The target is a bacterial YdbS-like PH domain-containing protein, or possibly one domain of it: MEAFQASRWTKGNFLFPTVIEVSEKAVVRRKRSWFSRDEISISVQKIASVHVKTGLIWADILIESSGGTDPLASHGHSKADARRVKELIEDYQARPVTEEEHGQK

The starting design is a 72-residue minibinder: SHNLSKSDKKDIEEFIESLEEQKEENRRKRKYAEALYKATKSKKKKAMYKRMIRAYDKAAREFDARIKLLRQ

The two are predicted to dock like this:
């Protein structure tokens, strides 16, 4: 599991920076405020697309599910972190099954 | 190419502008927290809003300090 914290110098992230956690099973967005904590989780196998929008300094991440649920979005990440998030998700989605004793069919 | 320093300077200038925008948003949030502080009679909520105001004041100082460093 790797965690990616948005820069505190980006909108809305100084006091409570957004964190994206990527594991083999799920991607989780954690965001809090003074009055709430929001957690959005999407199973890696249910991710339909991963979009990385690169600005001049920062990058935005948008992850859409195949199930029609609200997308997972986060802004203010470094370009390298955003690319790494996308690479990890794609790697986990493409993971071969033959090395696991799962039985095919 | 001698434009590497020029590209860095443009990125720094855009970063500064973003920080100025965030200072303004922070100022607006502080004003809202102050209004909530004045409107509530709850001692518990007043303490919470006072914590929020102090945090926004600290954030404003941090934004100012960061902008000053980037302009050196």

The site is made of target loops rich in aromatic and aliphatic side chains, spanning R8 to L15, W34 and F35, and L56 to W58. On binder helix 1, F15 lies against target W9, I57 and W58, while binder Q22 hydrogen-bonds to the backbone of target W9. Binder helix 2 runs across target F35, W34, L15, F14 and W9. All structures and binding outcomes here are computed, with no measurements behind them. Each trial makes substitutions in the running best, initially the starting binder, and they are carried forward only if the variant scores above it.

Trial 1 makes Q22->F and M52->G, and predicted binding is greatly reduced. No reliable complex emerges. Phenylalanine cannot supply glutamine's hydrogen bond to the target W9 backbone, and glycine has no side chain to cover target W34 and F35, so either loss could be responsible.

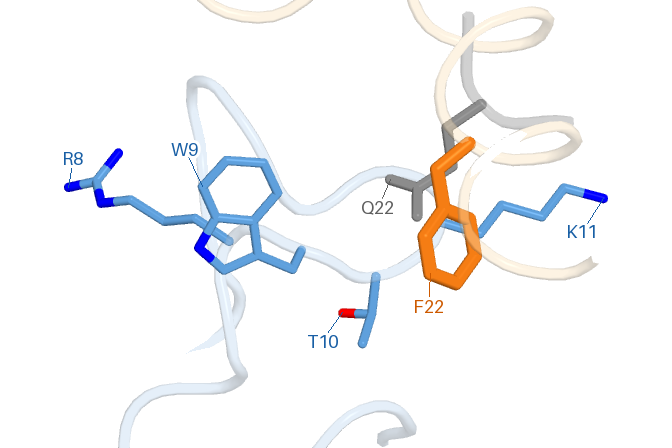
Binder Q22->F beside target R8, W9, T10 and K11, with the old side chain gray, the new one orange and target residues blue. In every panel, a dashed line is a polar contact in that particular model; a bond that most other predictions lack is treated as absent in the text.

Trial 2 combines D11->A, E14->N, M52->Q and R66->M, and scores above the starting design, becoming the running best. Alanine settles against target L56 and I57, which aspartate only grazed, and methionine takes over arginine's contact with target W9. Removing charges beside hydrophobic groups plausibly helps, though no substitution is isolated. Binder Q52 keeps target W34 but loses F35, and binder position 14 remains without a lasting contact.

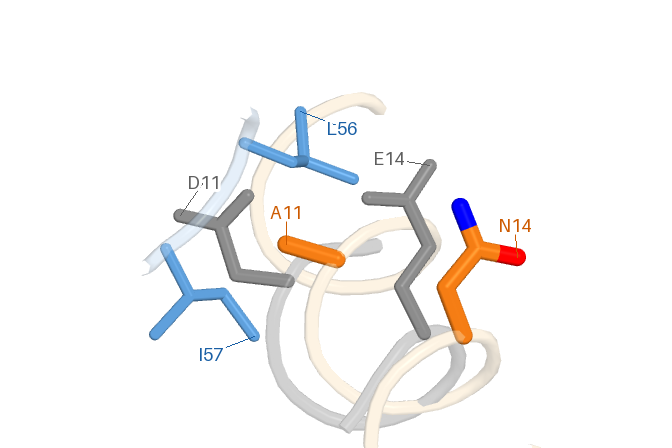
Binder D11->A and E14->N with target L56 and I57.

Trial 3 introduces N14->I, F15->V, L19->E and F63->I. Computed binding goes down sharply, and the binder's placement becomes uncertain. Binder F15, L19 and F63 all touch target W9 in the running best, so removing the rings and adding a charge probably spoils the nonpolar surroundings of that tryptophan.

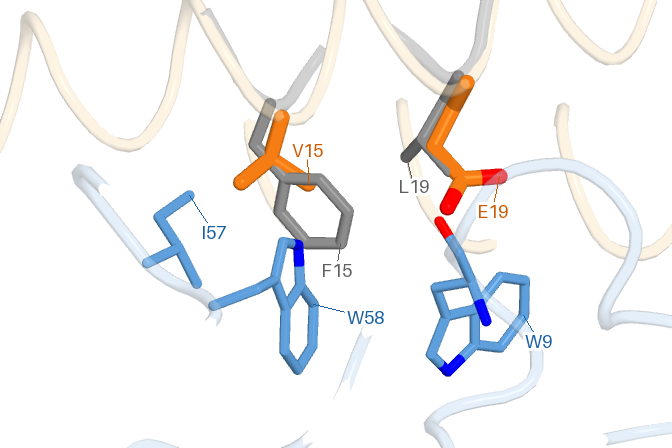
Binder F15->V and L19->E, overlaid on the earlier pose, with target W9, I57 and W58.

With A11->V, E25->I, A59->P and M66->Q, trial 4 scores far below the running best and yields no dependable arrangement. Proline is a natural suspect because it interrupts backbone hydrogen bonding just where binder helix 2 meets target F14, but the other substitutions may contribute.

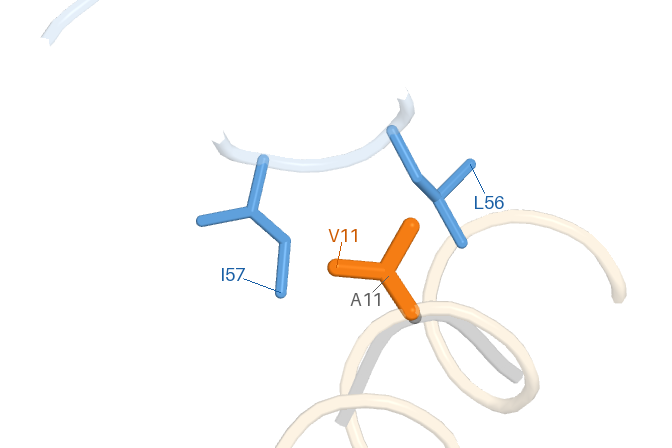
Binder A11->V, overlaid on the earlier pose, with target L56 and I57.

Trial 5 pairs A55->F with Y56->L and is expected to be a much weaker binder. Both original residues contact target L15 and W34, the tyrosine hydrogen-bonding to the latter. The new contacts cannot be assigned, but leucine cannot make that bond, and phenylalanine may crowd the space alanine occupied.

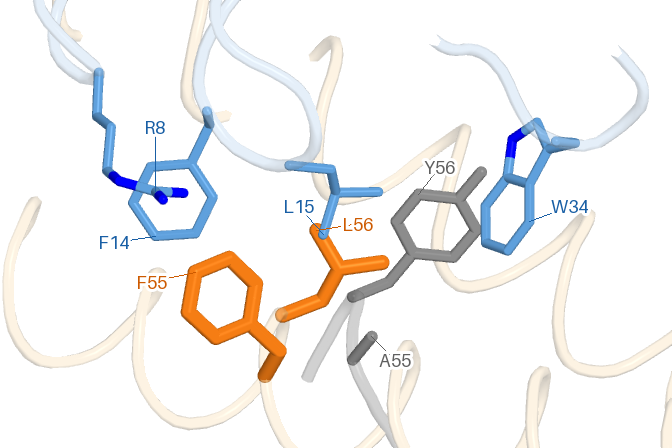
Binder A55->F and Y56->L with target R8, F14, L15 and W34.

In trial 6, N14->E and R51->K, predicted binding is improved, and both substitutions are kept. The restored glutamate now rests against target L56, as does binder K10, presumably through their nonpolar methylene groups. Neither residue at binder position 51 holds a steady contact here. The gain comes despite binder K58 approaching the similarly charged target R8.

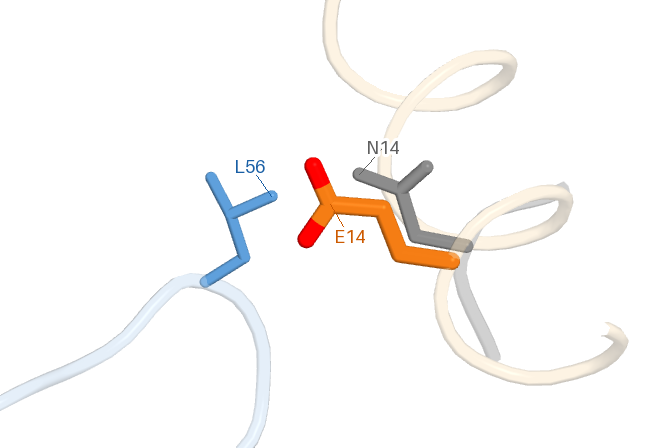
Binder N14->E with target L56.

Trial 7 makes K10->D, A11->Y, M48->W and M66->W, and computed binding falls steeply. The binder has no well-defined position. Large rings may overfill the contacts with target L56, I57, F35 and W9, while aspartate offers target L56 less hydrocarbon than lysine does.

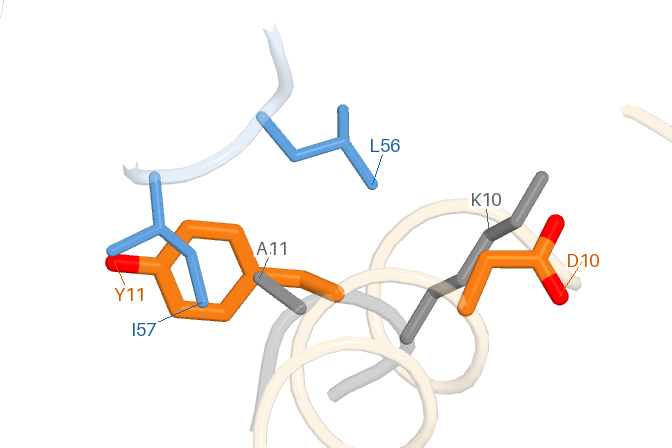
Binder A11->Y and K10->D with target L56 and I57.

Q52->S and A59->L, in trial 8, greatly reduce predicted binding. With no trustworthy complex, only the old contacts offer clues: serine may be too short to reach target W34, and leucine too large where alanine lies against target F14.

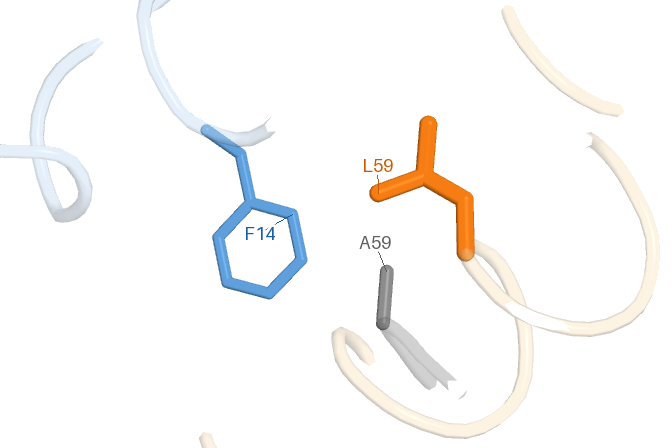
Binder A59->L with target F14.

Trial 9 combines F15->L, M48->L, A55->D and E62->W and scores far below the running best, with no settled binding mode. Binder E62 forms a salt bridge with target R8 in the running best, which tryptophan cannot preserve. Aspartate would also bring a charge against target L15 and W34, and binder position 15 loses its ring.

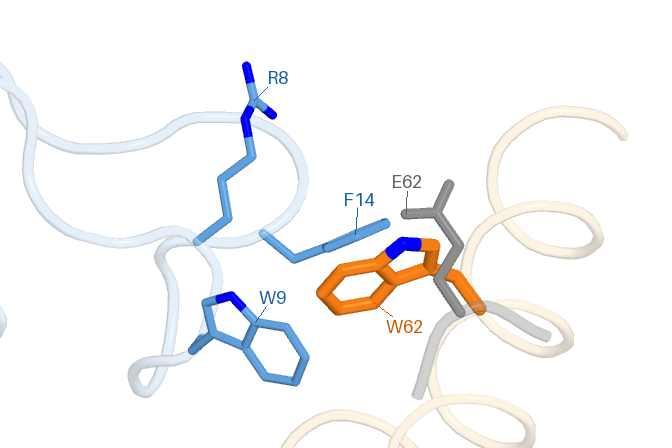
Binder E62->W with target R8, W9 and F14.

Trial 10 tests E14->N, F15->I, L19->Y and E62->W. This variant is expected to be a far weaker binder, and its contacts are unresolved. Like the previous one, it gives up both the salt bridge to target R8 and the ring facing target W9, I57 and W58, so these possible costs remain entangled.

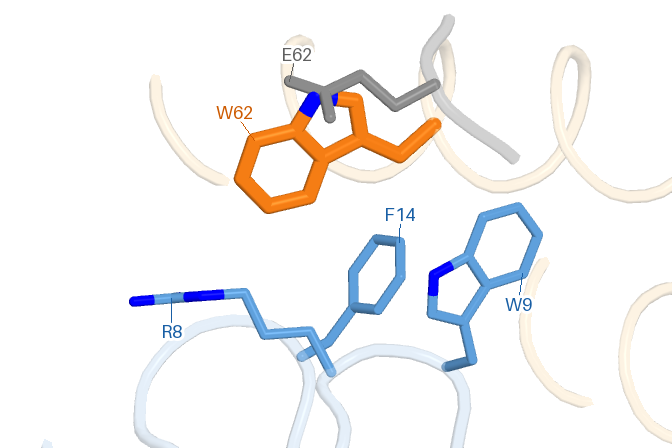
Binder E62->W beside target R8, W9 and F14.

Trial 11 makes E25->L and Y56->F, and computed binding goes down by a wide margin. Phenylalanine still contacts target L15 but, lacking tyrosine's hydroxyl, loses the hydrogen bond to target W34. Binder position 25 loses only a glancing contact with target K11. This points to the hydroxyl, although an effect of the leucine cannot be excluded.

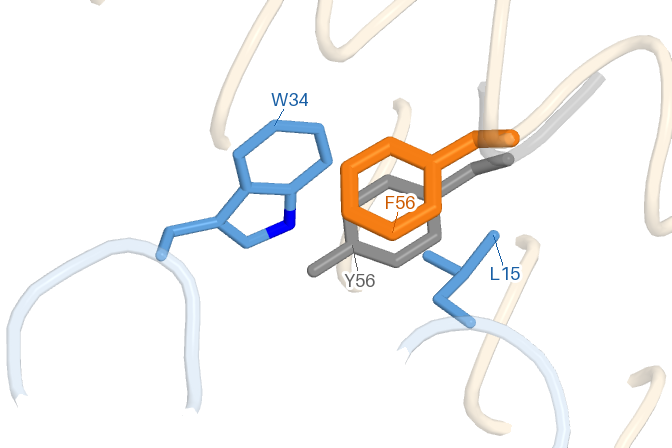
Binder Y56->F with target L15 and W34.

In trial 12, D8->E, M48->Q, Q52->M and E62->F, predicted binding is much reduced. Phenylalanine stays against target F14 but forfeits the salt bridge to target R8. Binder Q48 leaves target F35 and only brushes W34, while binder position 8 stays out of contact. These losses apparently outweigh any benefit from methionine reaching target F35 as well as W34.

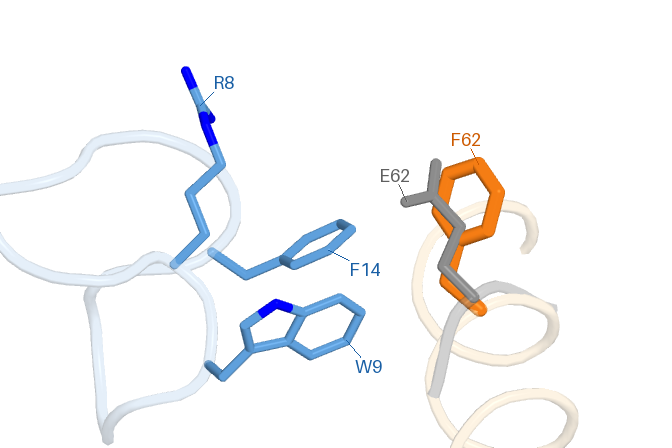
Binder E62->F with target R8, W9 and F14.

Trial 13 pairs K6->P with Q52->M and scores above the running best, which it replaces. Methionine again spans target W34 and F35, where glutamine reached only W34, this time with binder M48 and E62 retained. A flexible nonpolar chain plausibly suits these rings. Binder position 6 has no steady contact before or after, though proline could act through the fold.

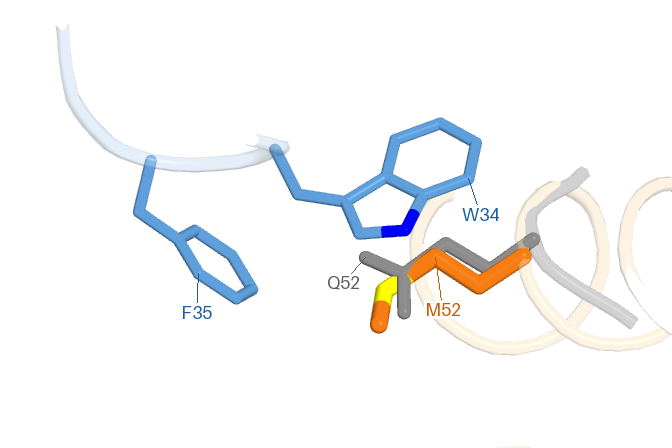
Binder Q52->M with target W34 and F35.

Trial 14 introduces K10->M, F15->V, E25->P and A55->L, and computed binding drops heavily. The complex cannot be modelled with confidence. Valine offers target W9, I57 and W58 less surface, proline may distort binder helix 1, and leucine may crowd target L15 and W34.

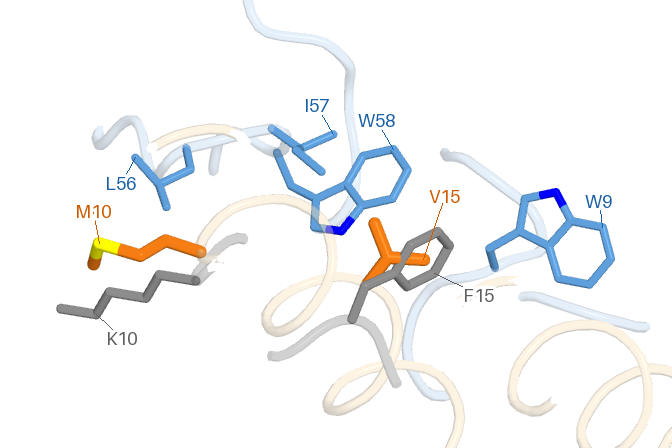
Binder F15->V and K10->M with target W9, L56, I57 and W58.

With Q22->E, A59->R, E62->D and M66->S, trial 15 is expected to be a much weaker binder and has no reliable placement. Glutamate resembles glutamine in shape but lacks its amide donor, which may be needed to bond to the target W9 backbone. The other substitutions put a bulky charge by target F14 and shorten the side chains facing target R8 and W9.

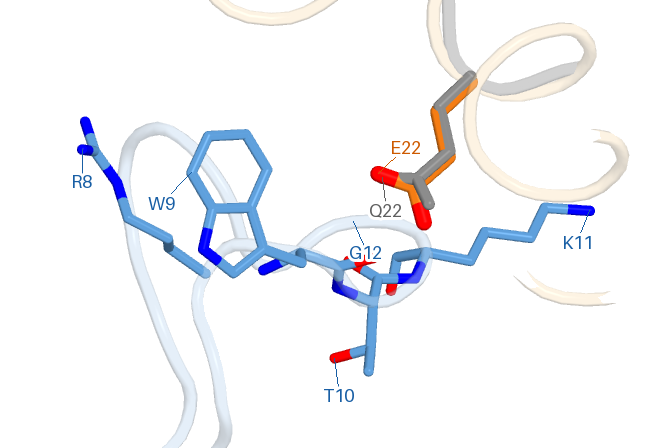
Binder Q22->E, overlaid on the earlier pose, with target R8 through G12.

Trial 16, A11->I with M52->L, scores far below the running best. Isoleucine reaches target L56 as well as I57, but binder K10 loses its contact with that leucine. At binder position 52, leucine keeps target W34 and misses F35. Both substitutions preserve nonpolar character, which suggests that shape matters too.

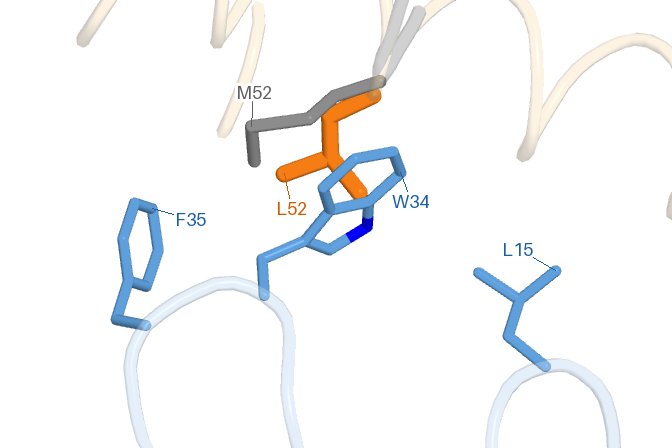
Binder M52->L with target L15, W34 and F35.

Trial 17 makes K10->R and M52->W, and predicted binding is reduced. Arginine only skims target L56, where lysine made fuller contact, while tryptophan still covers target W34 and F35. That coverage may explain why the decline is smaller than in trial 16, but the accompanying substitutions differ.

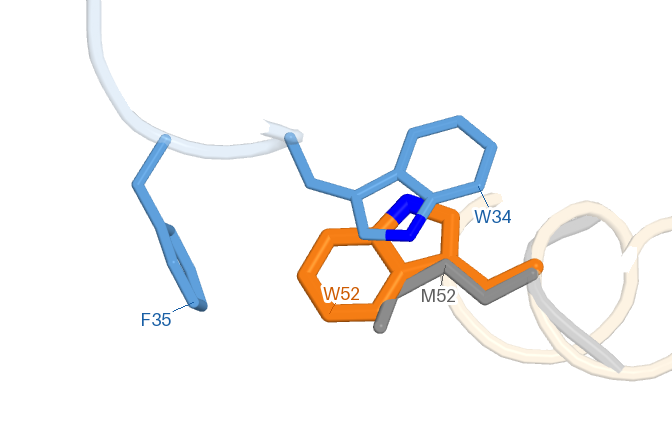
Binder M52->W with target W34 and F35.

In trial 18, A11->I, F15->D, M48->A and Y49->L send computed binding sharply down, leaving no convincing complex. Burying aspartate among target W9, I57 and W58 would carry a high desolvation cost. That seems a likelier cause than losing the marginal contacts of binder M48 and Y49, although the added bulk of isoleucine may also count.

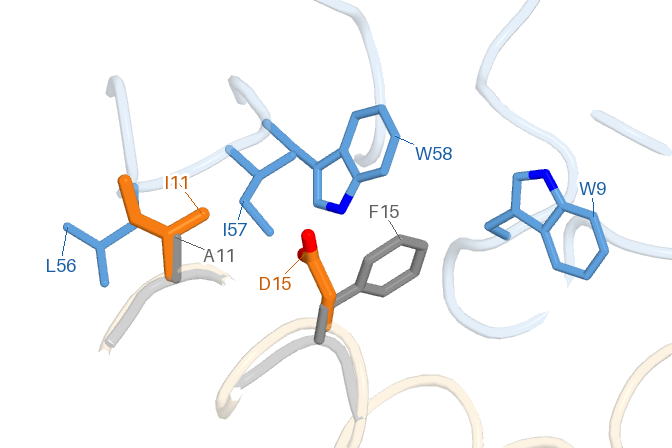
Binder F15->D and A11->I, overlaid on the earlier pose, with target W9, L56, I57 and W58.

Trial 19 combines A59->W and F63->G, and predicted binding is greatly reduced. Tryptophan keeps alanine's contact with target F14, but glycine loses that residue and scarcely reaches target W9. The new ring apparently cannot replace the one removed a turn away, and glycine may also loosen the helix.

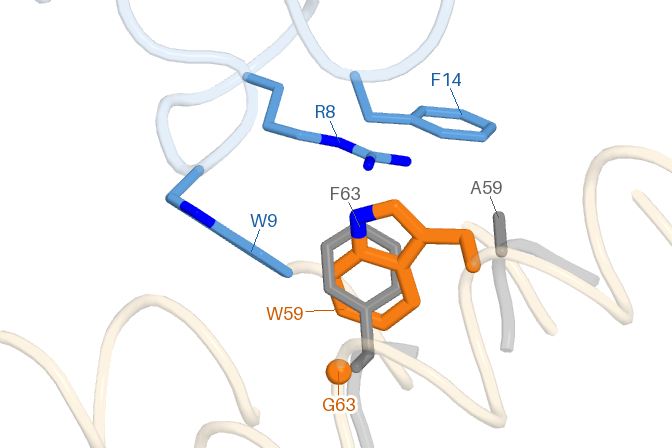
Binder A59->W and F63->G with target R8, W9 and F14.

The best design overall comes from trial 13: SHNLSPSDKKAIEEFIESLEEQKEENRRKRKYAEALYKATKSKKKKAMYKKMIRAYDKAAREFDAMIKLLRQ

It scores far above the start and has a confidently predicted interface. Its net substitutions are K6->P, D11->A, R51->K and R66->M, since binder E14 and M52 have both been restored. In its modelled complex, binder K51 also lies against target W34.

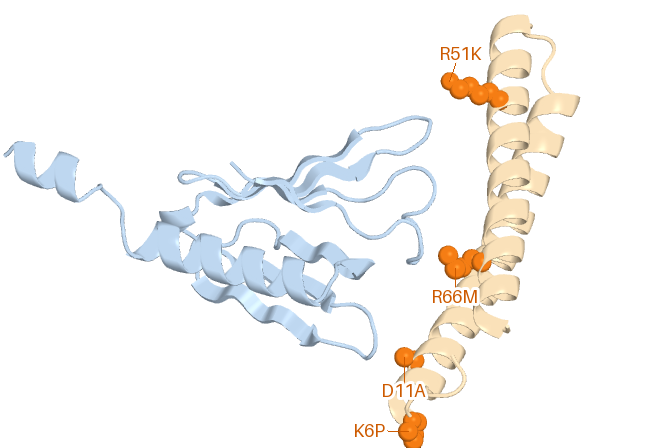
The final complex, with the target pale blue, the binder pale orange and side chains that differ from the start as orange spheres.

The predictions favor a binder that fits closely around the target's aromatic loops, although each preference is inferred from substitutions made in groups. Binder F15 and F63 supply rings around target W9, supported by nonpolar binder L19 and M66, and flexible binder M52 spans target W34 and F35. Alanine is favored at binder positions 11, 55 and 59, while the long chains of binder K10 and E14 meet target L56. The favored polar partners are binder Q22 for the target W9 backbone, binder Y56 for target W34, and binder E62 for target R8. The changes to avoid are removing those polar partners, shrinking the rings, enlarging the alanines, burying charge against hydrophobic target residues, and placing proline or glycine in the middle of the binding helices.